# Nanobody substitutions at the interface with MobA

The target is bacterial molybdopterin-guanine dinucleotide biosynthesis protein A (MobA).

Target sequence: MLKDLVEAAPLDGYRVRLRFEDGIEGELDLATIIHFEGVFAPLKDLVRFRELAVHPDLGTIYWPNGADLDPVVLYTRITGAPLPKYEAKAIH

Starting nanobody, numbered sequentially along the chain: QVQLQESGGGLVQPGGSLRLSCTASESSVLILRMGWYRQISGKERELVARIYLLRDVTDYSDSVKGRFTITRDNTKNTVYLQMNSLKRGDTAVYYCNALIYEDDRESYIWGQGTQVTVSS

Computed backbone of the complex, before any changes:
């Protein structure tokens, strides 16, 4: 169900190519996913944005300043699958 | 709208402990991750600790590993930061934050911040 991100490569602008552990690949424009404020605000600068990497323990994109994105959201955006709906407010 | 309510900051001597708490308000918005960042005077905000709620995974900055512990109470939409063995270098404003998913976007929301001062 939950798939880790295994590769990420920056493309032009805020676009990235992603590959997940199950072999699913896709490109996303992260400007459609990121709200550039708070810890995301420095990433509006493309020099900073292109410093992205895949976190080996978290399996998602992260940046040196600690900003991150949730891998489940990225996967659902590429595949068109719905997000898990089990708990909007809390998880057990 | 999700709002974050923080508590627990204060003044403490080196070697002391504090416990911060942060409660997310009820909302239809999916909360993906909760965590703590801090801003040391003159520096950018930096990660302290975070917990990913869907995957139940925690992450800590190197500077706090072994001294700080993040925990959650899912029945209360609350996370806690237990800060032990505090050092003068831990003096900062500590911000609760959440990564939320709404309208096809991930965004951070922030608490008001609470001052932690470690001074002899």
């Amino acid at each position: 169900m939950l798939k880790d991100l295994v590769e990420a490569a920056p493309l032009d602008g805020y676009r990235v190519r992603l590959r997940f552990e199950d072999g699913i690949e896709g490109e996303l424009d992260l400007a459609t996913i990121i709200h550039f404020e708070g810890v995301f605000a420095p990433l509006k600068d493309l020099v900073r944005f292109r410093e992205l990497a895949v976190h080996p323990d978290l399996g998602t994109i992260y940046w040196p300043n600690g900003a991150d994105l949730d891998p489940v959201v990225l996967y659902t955006r590429i595949t068109g699958a719905p997000l898990p709906k089990y708990e909007a407010k809390a998880i057990h | 709208q999700v709002q974050l309510q923080e508590s627990g900051g204060g003044l403490v001597q080196p070697g002391g402990s504090l416990r911060l708490s942060c409660t997310a308000s009820e909302s239809s918005v999916l909360i993906l991750r909760m965590g703590w960042y801090r801003q040391i005077s003159g520096k950018e905000r930096e990660l302290v600790a975070r917990i990913y709620l869907l995957r139940d995974v925690t992450d800590y900055s190197d500077s706090v590993k072994g001294r700080f512990t993040i925990t959650r109470d899912n029945t209360k939409n609350t996370v806690y930061l237990q800060m032990n063995s505090l050092k003068r270098g831990d003096t900062a404003v500590y911000y609760c934050n959440a990564l939320i998913y709404e309208d096809d976007r991930e965004s951070y929301i922030w608490g008001q911040g609470t001052q932690v001062t470690v001074s002899s």

All structures are computer models, and their effects on binding are predicted rather than measured.

## S107Y

For the S107Y mutant, the predicted strength of binding persists. Ser107, in the binder's CDR3, packs against target His35, and tyrosine does the same without finding another partner. The starting design remains the current lead.

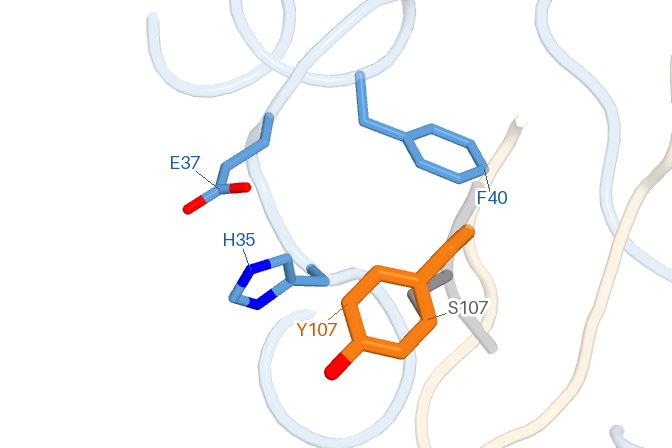
S107Y near target His35, Glu37 and Phe40, with the old side chain in gray, the new one in orange and target residues in blue. Throughout, dashed lines are the polar contacts of just the one model drawn; a bond that most other predictions lack is treated as absent in the text.

## S27F

It would seem that S27F leaves predicted affinity where it was. Ser27 of CDR1 only grazes target Lys89, and phenylalanine makes no stable contact. Elsewhere, binder Tyr52 gains packing on target Thr60 and binder Arg55 on target Leu2, with no evident benefit.

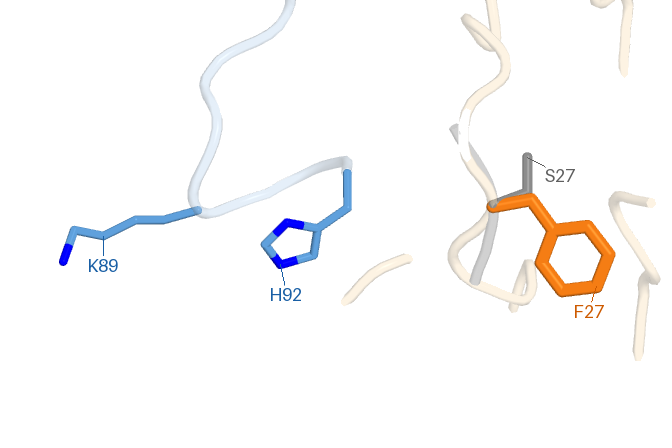
S27F with target Lys89 and His92.

## L30M

Carrying L30M, the nanobody is expected to bind no differently from the current lead. Leu30 of CDR1 brushes target Leu83, while the more flexible methionine brushes target Pro84 and Tyr86. One marginal hydrophobic contact appears to be as good as another.

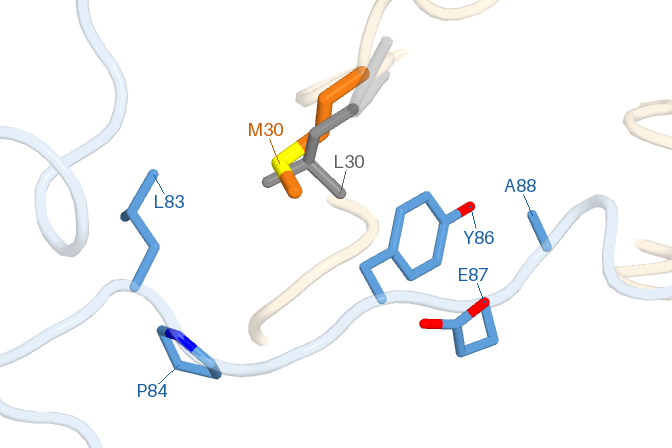
L30M with target Leu83, Pro84 and Tyr86.

## L32H

The L32H mutant's predicted affinity for the target decreases. Leu32 of CDR1 rests against target Asp70 and Val73. The histidine mutant cannot be placed reliably, so its contacts are unknown, but a flat, polar ring is plausibly a poor replacement for an aliphatic group beside a valine. Leu32 is kept.

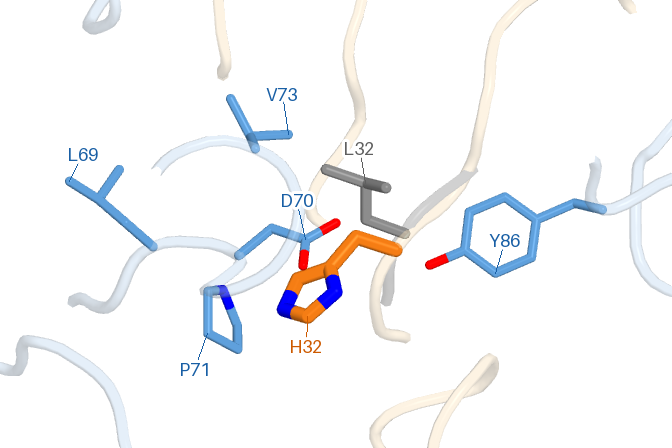
L32H with target Asp70, Pro71 and Val73.

## D59Y

D59Y is probably a neutral change for modelled binding. Asp59 of CDR2 packs on target Leu58, and tyrosine extends this contact to target His55 and Asp57. Binder Arg55 also reaches target Leu2, and binder Tyr101 forms a hydrogen bond to target Arg77. The broader footprint does not translate into an advantage.

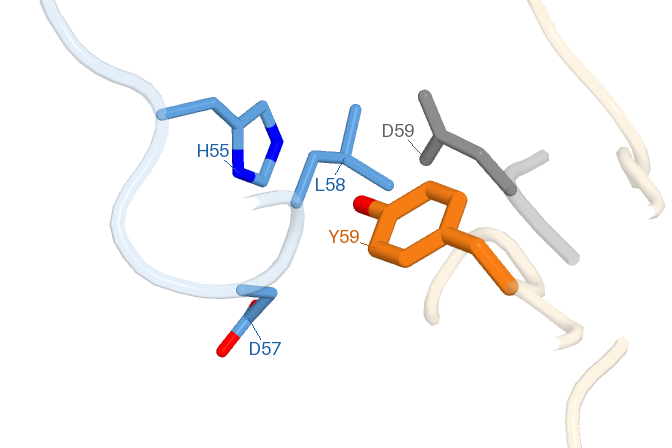
D59Y with target His55, Asp57 and Leu58.

## V57Y

For the V57Y mutant, the computed strength of binding holds steady. Val57 of CDR2 lies just within reach of target Leu58, whereas tyrosine packs against it. The Arg55 and Tyr101 contacts seen with D59Y recur, but binder Glu106 loses its packing on target Asp70 and Val73. These gains and losses may cancel.

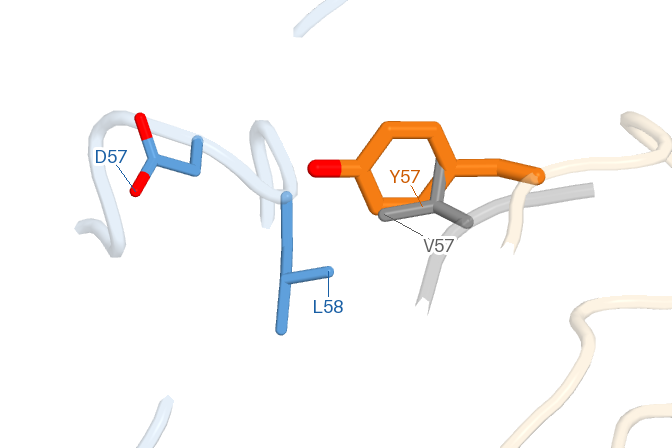
V57Y with target Asp57 and Leu58.

## S28A

S28A appears to leave predicted affinity unchanged. Neither serine nor alanine at this CDR1 position holds a contact with the target, so the hydroxyl seems dispensable. Binder Arg55 again packs on target Leu2, a contact that accompanies unrelated substitutions and probably says little about any of them.

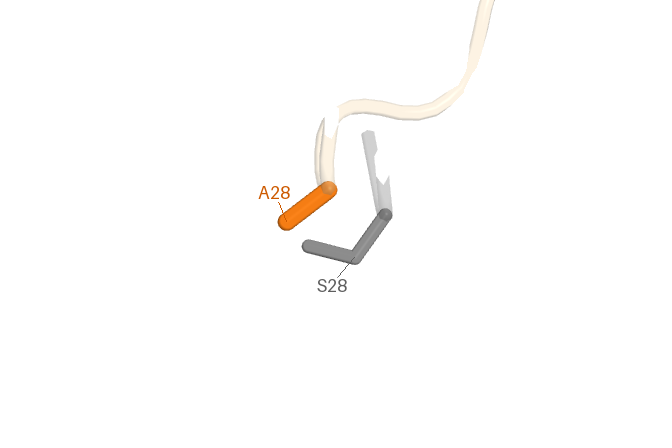
S28A, with no target residue close enough to be drawn.

## S27E

With S27E, the nanobody is predicted to bind about as well as the current lead. Glutamate could in principle pair with target Lys89, but like serine it makes only glancing contact, and no salt bridge forms. Binder Arg55 once more meets target Leu2.

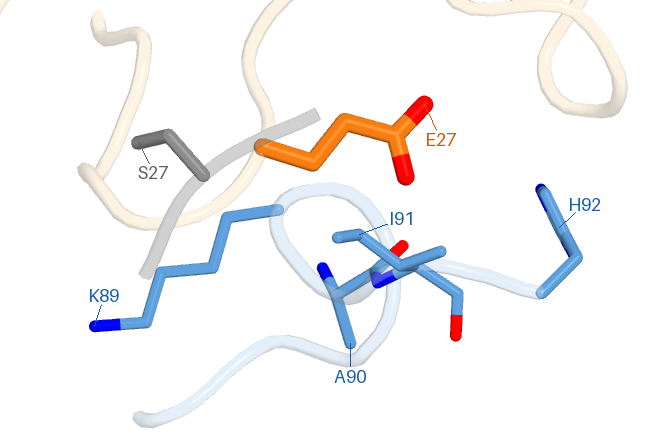
S27E with target Lys89, Ile91 and His92.

## L30F

The L30F mutant's modelled affinity is maintained. Phenylalanine turns leucine's light touch on target Leu83 into packing against both Leu83 and Tyr86, and the Arg55 contact with target Leu2 returns. Since leucine, methionine and phenylalanine fare alike, this hydrophobic patch seems to contribute little through position 30.

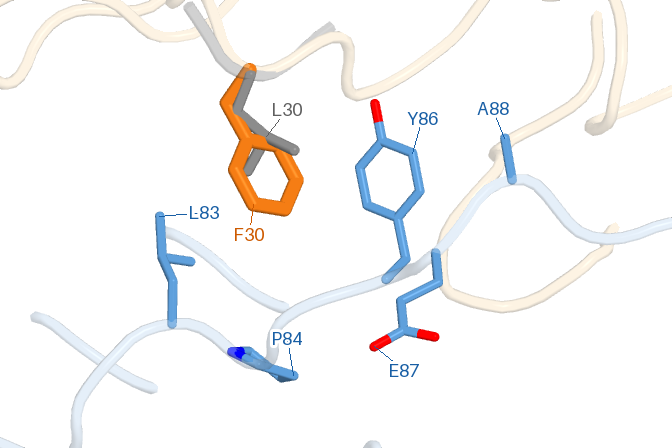
L30F with target Leu83, Pro84 and Tyr86.

## S27T

S27T is likely to be neutral for predicted binding. Threonine gives up serine's faint contact with target Lys89. Binder Tyr52 and Arg55 gain packing on target Thr60 and Leu2, respectively, while binder Glu106 loses it on target Asp70. Position 27 thus accepts aromatic, acidic and small polar residues, as befits a peripheral site.

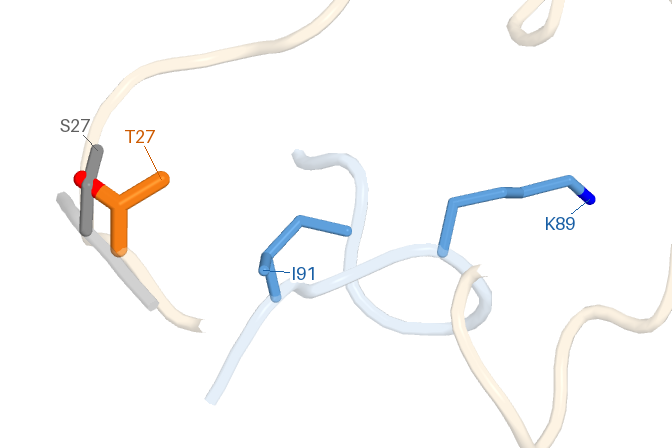
S27T with target Lys89 and Ile91.

## Y108F

For the Y108F mutant, the expected strength of binding is preserved. Tyr108 of CDR3 packs on target Val39 and Phe40 and hydrogen-bonds to both the backbone and side chain of target Asp68. Phenylalanine, lacking the hydroxyl, retains only the Val39 contact.

Binder Arg55 gains target Leu2 and binder Tyr101 gains target Arg77, while binder Glu106 loses its packing on target Asp70. The contacts do not clearly explain why the lost hydrogen bonds cost so little. The starting design is still the current lead.

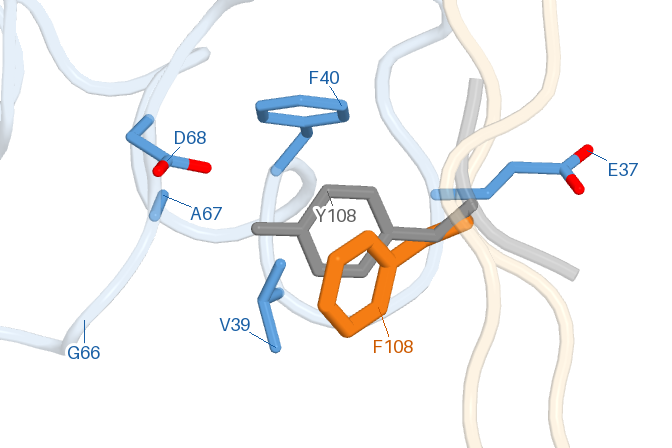
Y108F with target Val39, Phe40 and Asp68.

## L99K

It would seem that L99K leaves predicted affinity higher. Leu99 of CDR3 packs on target Phe40, whereas lysine forms a salt bridge with target Asp68 and a hydrogen bond to its backbone. Binder Glu106 loses its packing on target Val73.

Target Asp68 already pairs with binder Arg33 and Arg50, and target Asp70 is nearby, so this acidic loop can apparently make use of another positive charge. Lysine's long side chain can deliver that charge while retaining some of leucine's aliphatic character. The L99K mutant becomes the current lead.

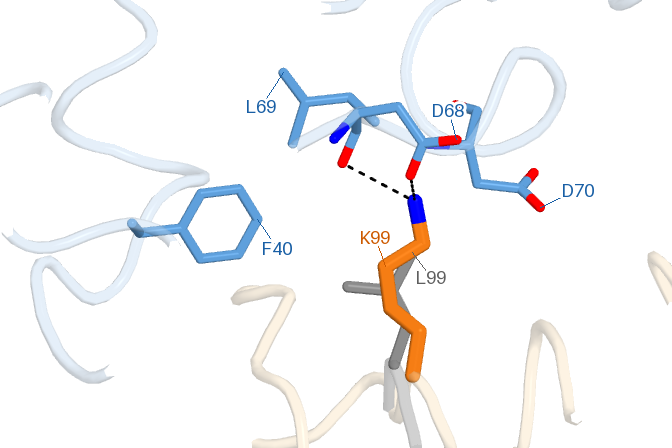
L99K with target Phe40, Asp68 and Asp70.

## Y52L

Carrying Y52L, the nanobody is predicted to be a stronger binder than the current lead. Tyr52 of CDR2 packs on target Leu58 and hydrogen-bonds to target Asp68. Leucine forfeits that bond but packs on both Leu58 and Pro71 of the target.

Nearby, binder Arg33 gains packing on target Asp68 and a hydrogen bond to the backbone of target Gly66, and binder Arg50 gains packing on target Leu58. Binder Tyr108 loses its bond to the Asp68 side chain, and binder Glu106 its packing on target Asp70. The smaller, nonpolar residue may suit the hydrophobic surface while letting the arginines settle closer. L99K+Y52L is now the current lead.

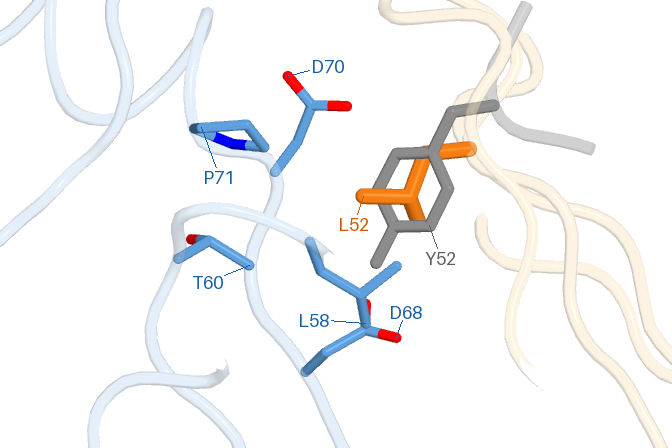
Y52L with target Leu58, Asp68 and Pro71.

## D59Q

The D59Q mutant's computed affinity for the target decreases sharply. In the current lead, binder Asp59 hydrogen-bonds to target His55 and packs on His55 and Leu58, despite lying near the like charge of target Asp57. Glutamine removes that repulsion but only skims Asp57 and Leu58.

Binder Arg33 and Arg50 lose their bonds to the backbone of target Gly66, and Arg33 its packing on target Asp68, while binder Leu53 and Leu54 pick up target Tyr86. Tyrosine, tolerated at position 59 in the starting design, did contact His55, so losing that anchor may matter more than losing the charge. Asp59 stays.

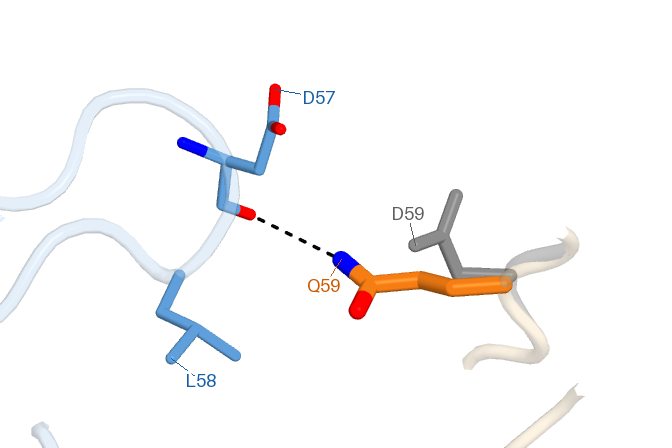
D59Q with target Asp57 and Leu58, shown with the old binder superposed on the new pose.

## S107Y in the L99K+Y52L background

In this setting, S107Y probably makes a better binder, according to the prediction. Tyrosine again replaces serine against target His35, and the only other difference is that binder Arg105 stops packing on that histidine.

An aromatic ring can cover more of a histidine than serine can, but the contacts do not explain why the same substitution was neutral earlier. Its value seems to depend on the surrounding interface. L99K+Y52L+S107Y becomes the current lead.

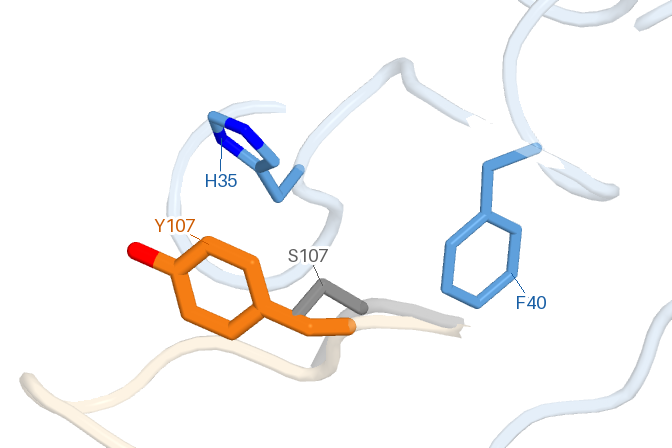
S107Y with target His35 and Phe40.

## D104S

For the D104S mutant, the predicted strength of binding stays level. Asp104 of CDR3 hydrogen-bonds to target Arg77 through its backbone, and serine preserves this bond. The carboxylate therefore seems to add little, and the current lead is unchanged.

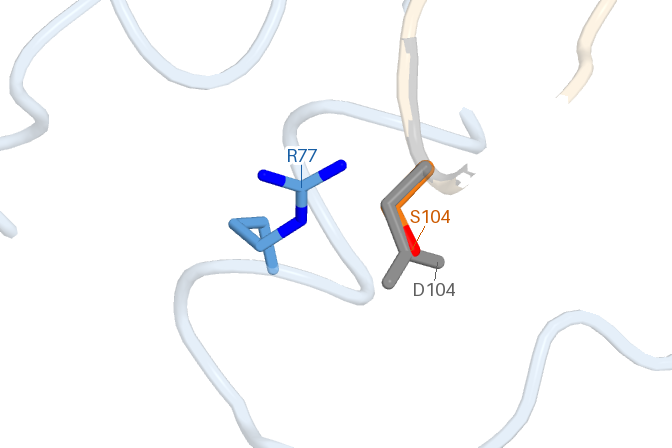
D104S with target Arg77.

## V57E

V57E appears to leave modelled affinity far lower. In the current lead, binder Val57 packs on target Leu58, but glutamate holds no contact. Binder Arg33 and framework Tyr37 lose their hydrogen bonds to the backbone of target Gly66, and Arg33 its packing on target Asp68. Binder Arg105 regains target His35.

Valine and the earlier tyrosine both offer Leu58 a nonpolar surface. Glutamate offers little of one and may also be repelled by target Asp57. Val57 is retained.

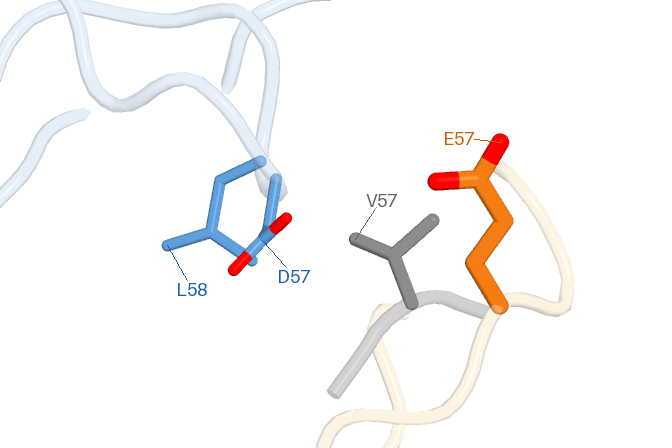
V57E with target Asp57 and Leu58.

## E106N

Carrying E106N, the nanobody is expected to be a much weaker binder than the current lead. Glu106 of CDR3 makes backbone-to-backbone hydrogen bonds with target Ile33 and His35, packs on target Ile33, Phe40 and Leu69, and hydrogen-bonds to the backbone of target Asp70.

The asparagine mutant yields no trustworthy binding mode, so the cause is uncertain. Its shorter, uncharged side chain may be unable to span the hydrophobic residues and reach the Asp70 backbone. Glu106 is kept.

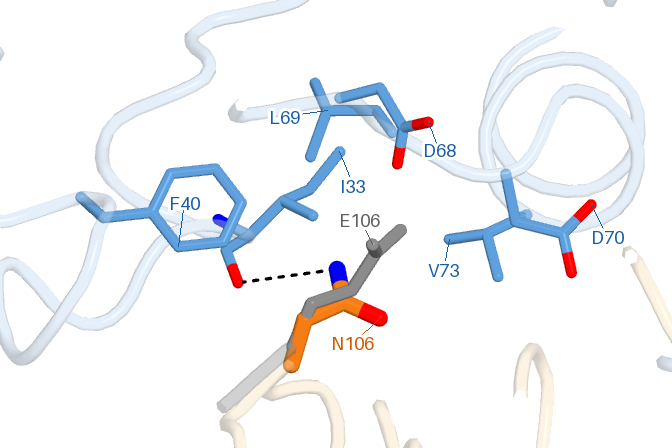
E106N with target Ile33, Phe40, Leu69 and Asp70.

## Final design and preferences of the target

The best design overall is L99K+Y52L+S107Y. It has a confidently modelled interface and is predicted to bind far better than the starting nanobody.

Final sequence: QVQLQESGGGLVQPGGSLRLSCTASESSVLILRMGWYRQISGKERELVARILLLRDVTDYSDSVKGRFTITRDNTKNTVYLQMNSLKRGDTAVYYCNAKIYEDDREYYIWGQGTQVTVSS

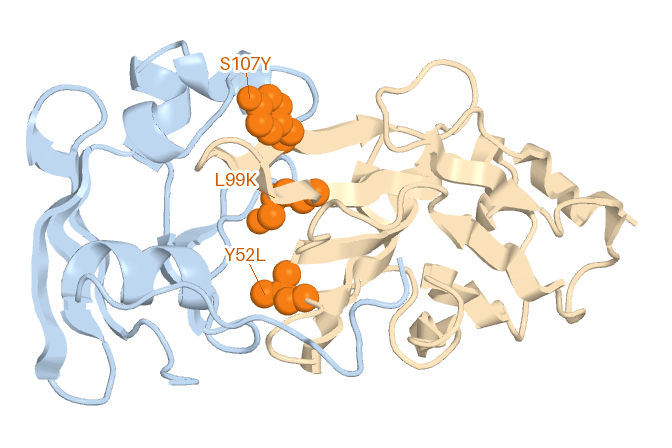
The final complex, with the target in pale blue, the binder in pale orange and the side chains that differ from the start as orange spheres.

The predictions favor positive charge around target Asp68, supplied by binder Arg33, Arg50 and Lys99, with Lys99 also packing on target Phe40 in the final model. Beside this cluster, they favor compact nonpolar residues, Leu52 and Val57, against target Leu58, and a residue at binder position 59 that keeps hold of target His55. Binder Leu32 suits target Val73.

In CDR3, the models favor the long, acidic Glu106, which ties the loop to the target backbone, and Tyr107 against target His35 once Lys99 and Leu52 are present. Binder positions 27, 28, 30 and 104 accept the replacements tried without predicted gain, as does position 108 with phenylalanine.

The substitutions to avoid, by these predictions, are histidine at 32, glutamate at 57, glutamine at 59 and asparagine at 106. The losses at 57 and 59 both coincide with broken hydrogen bonds to the backbone of target Gly66, suggesting that any further change in CDR2 should preserve those bonds.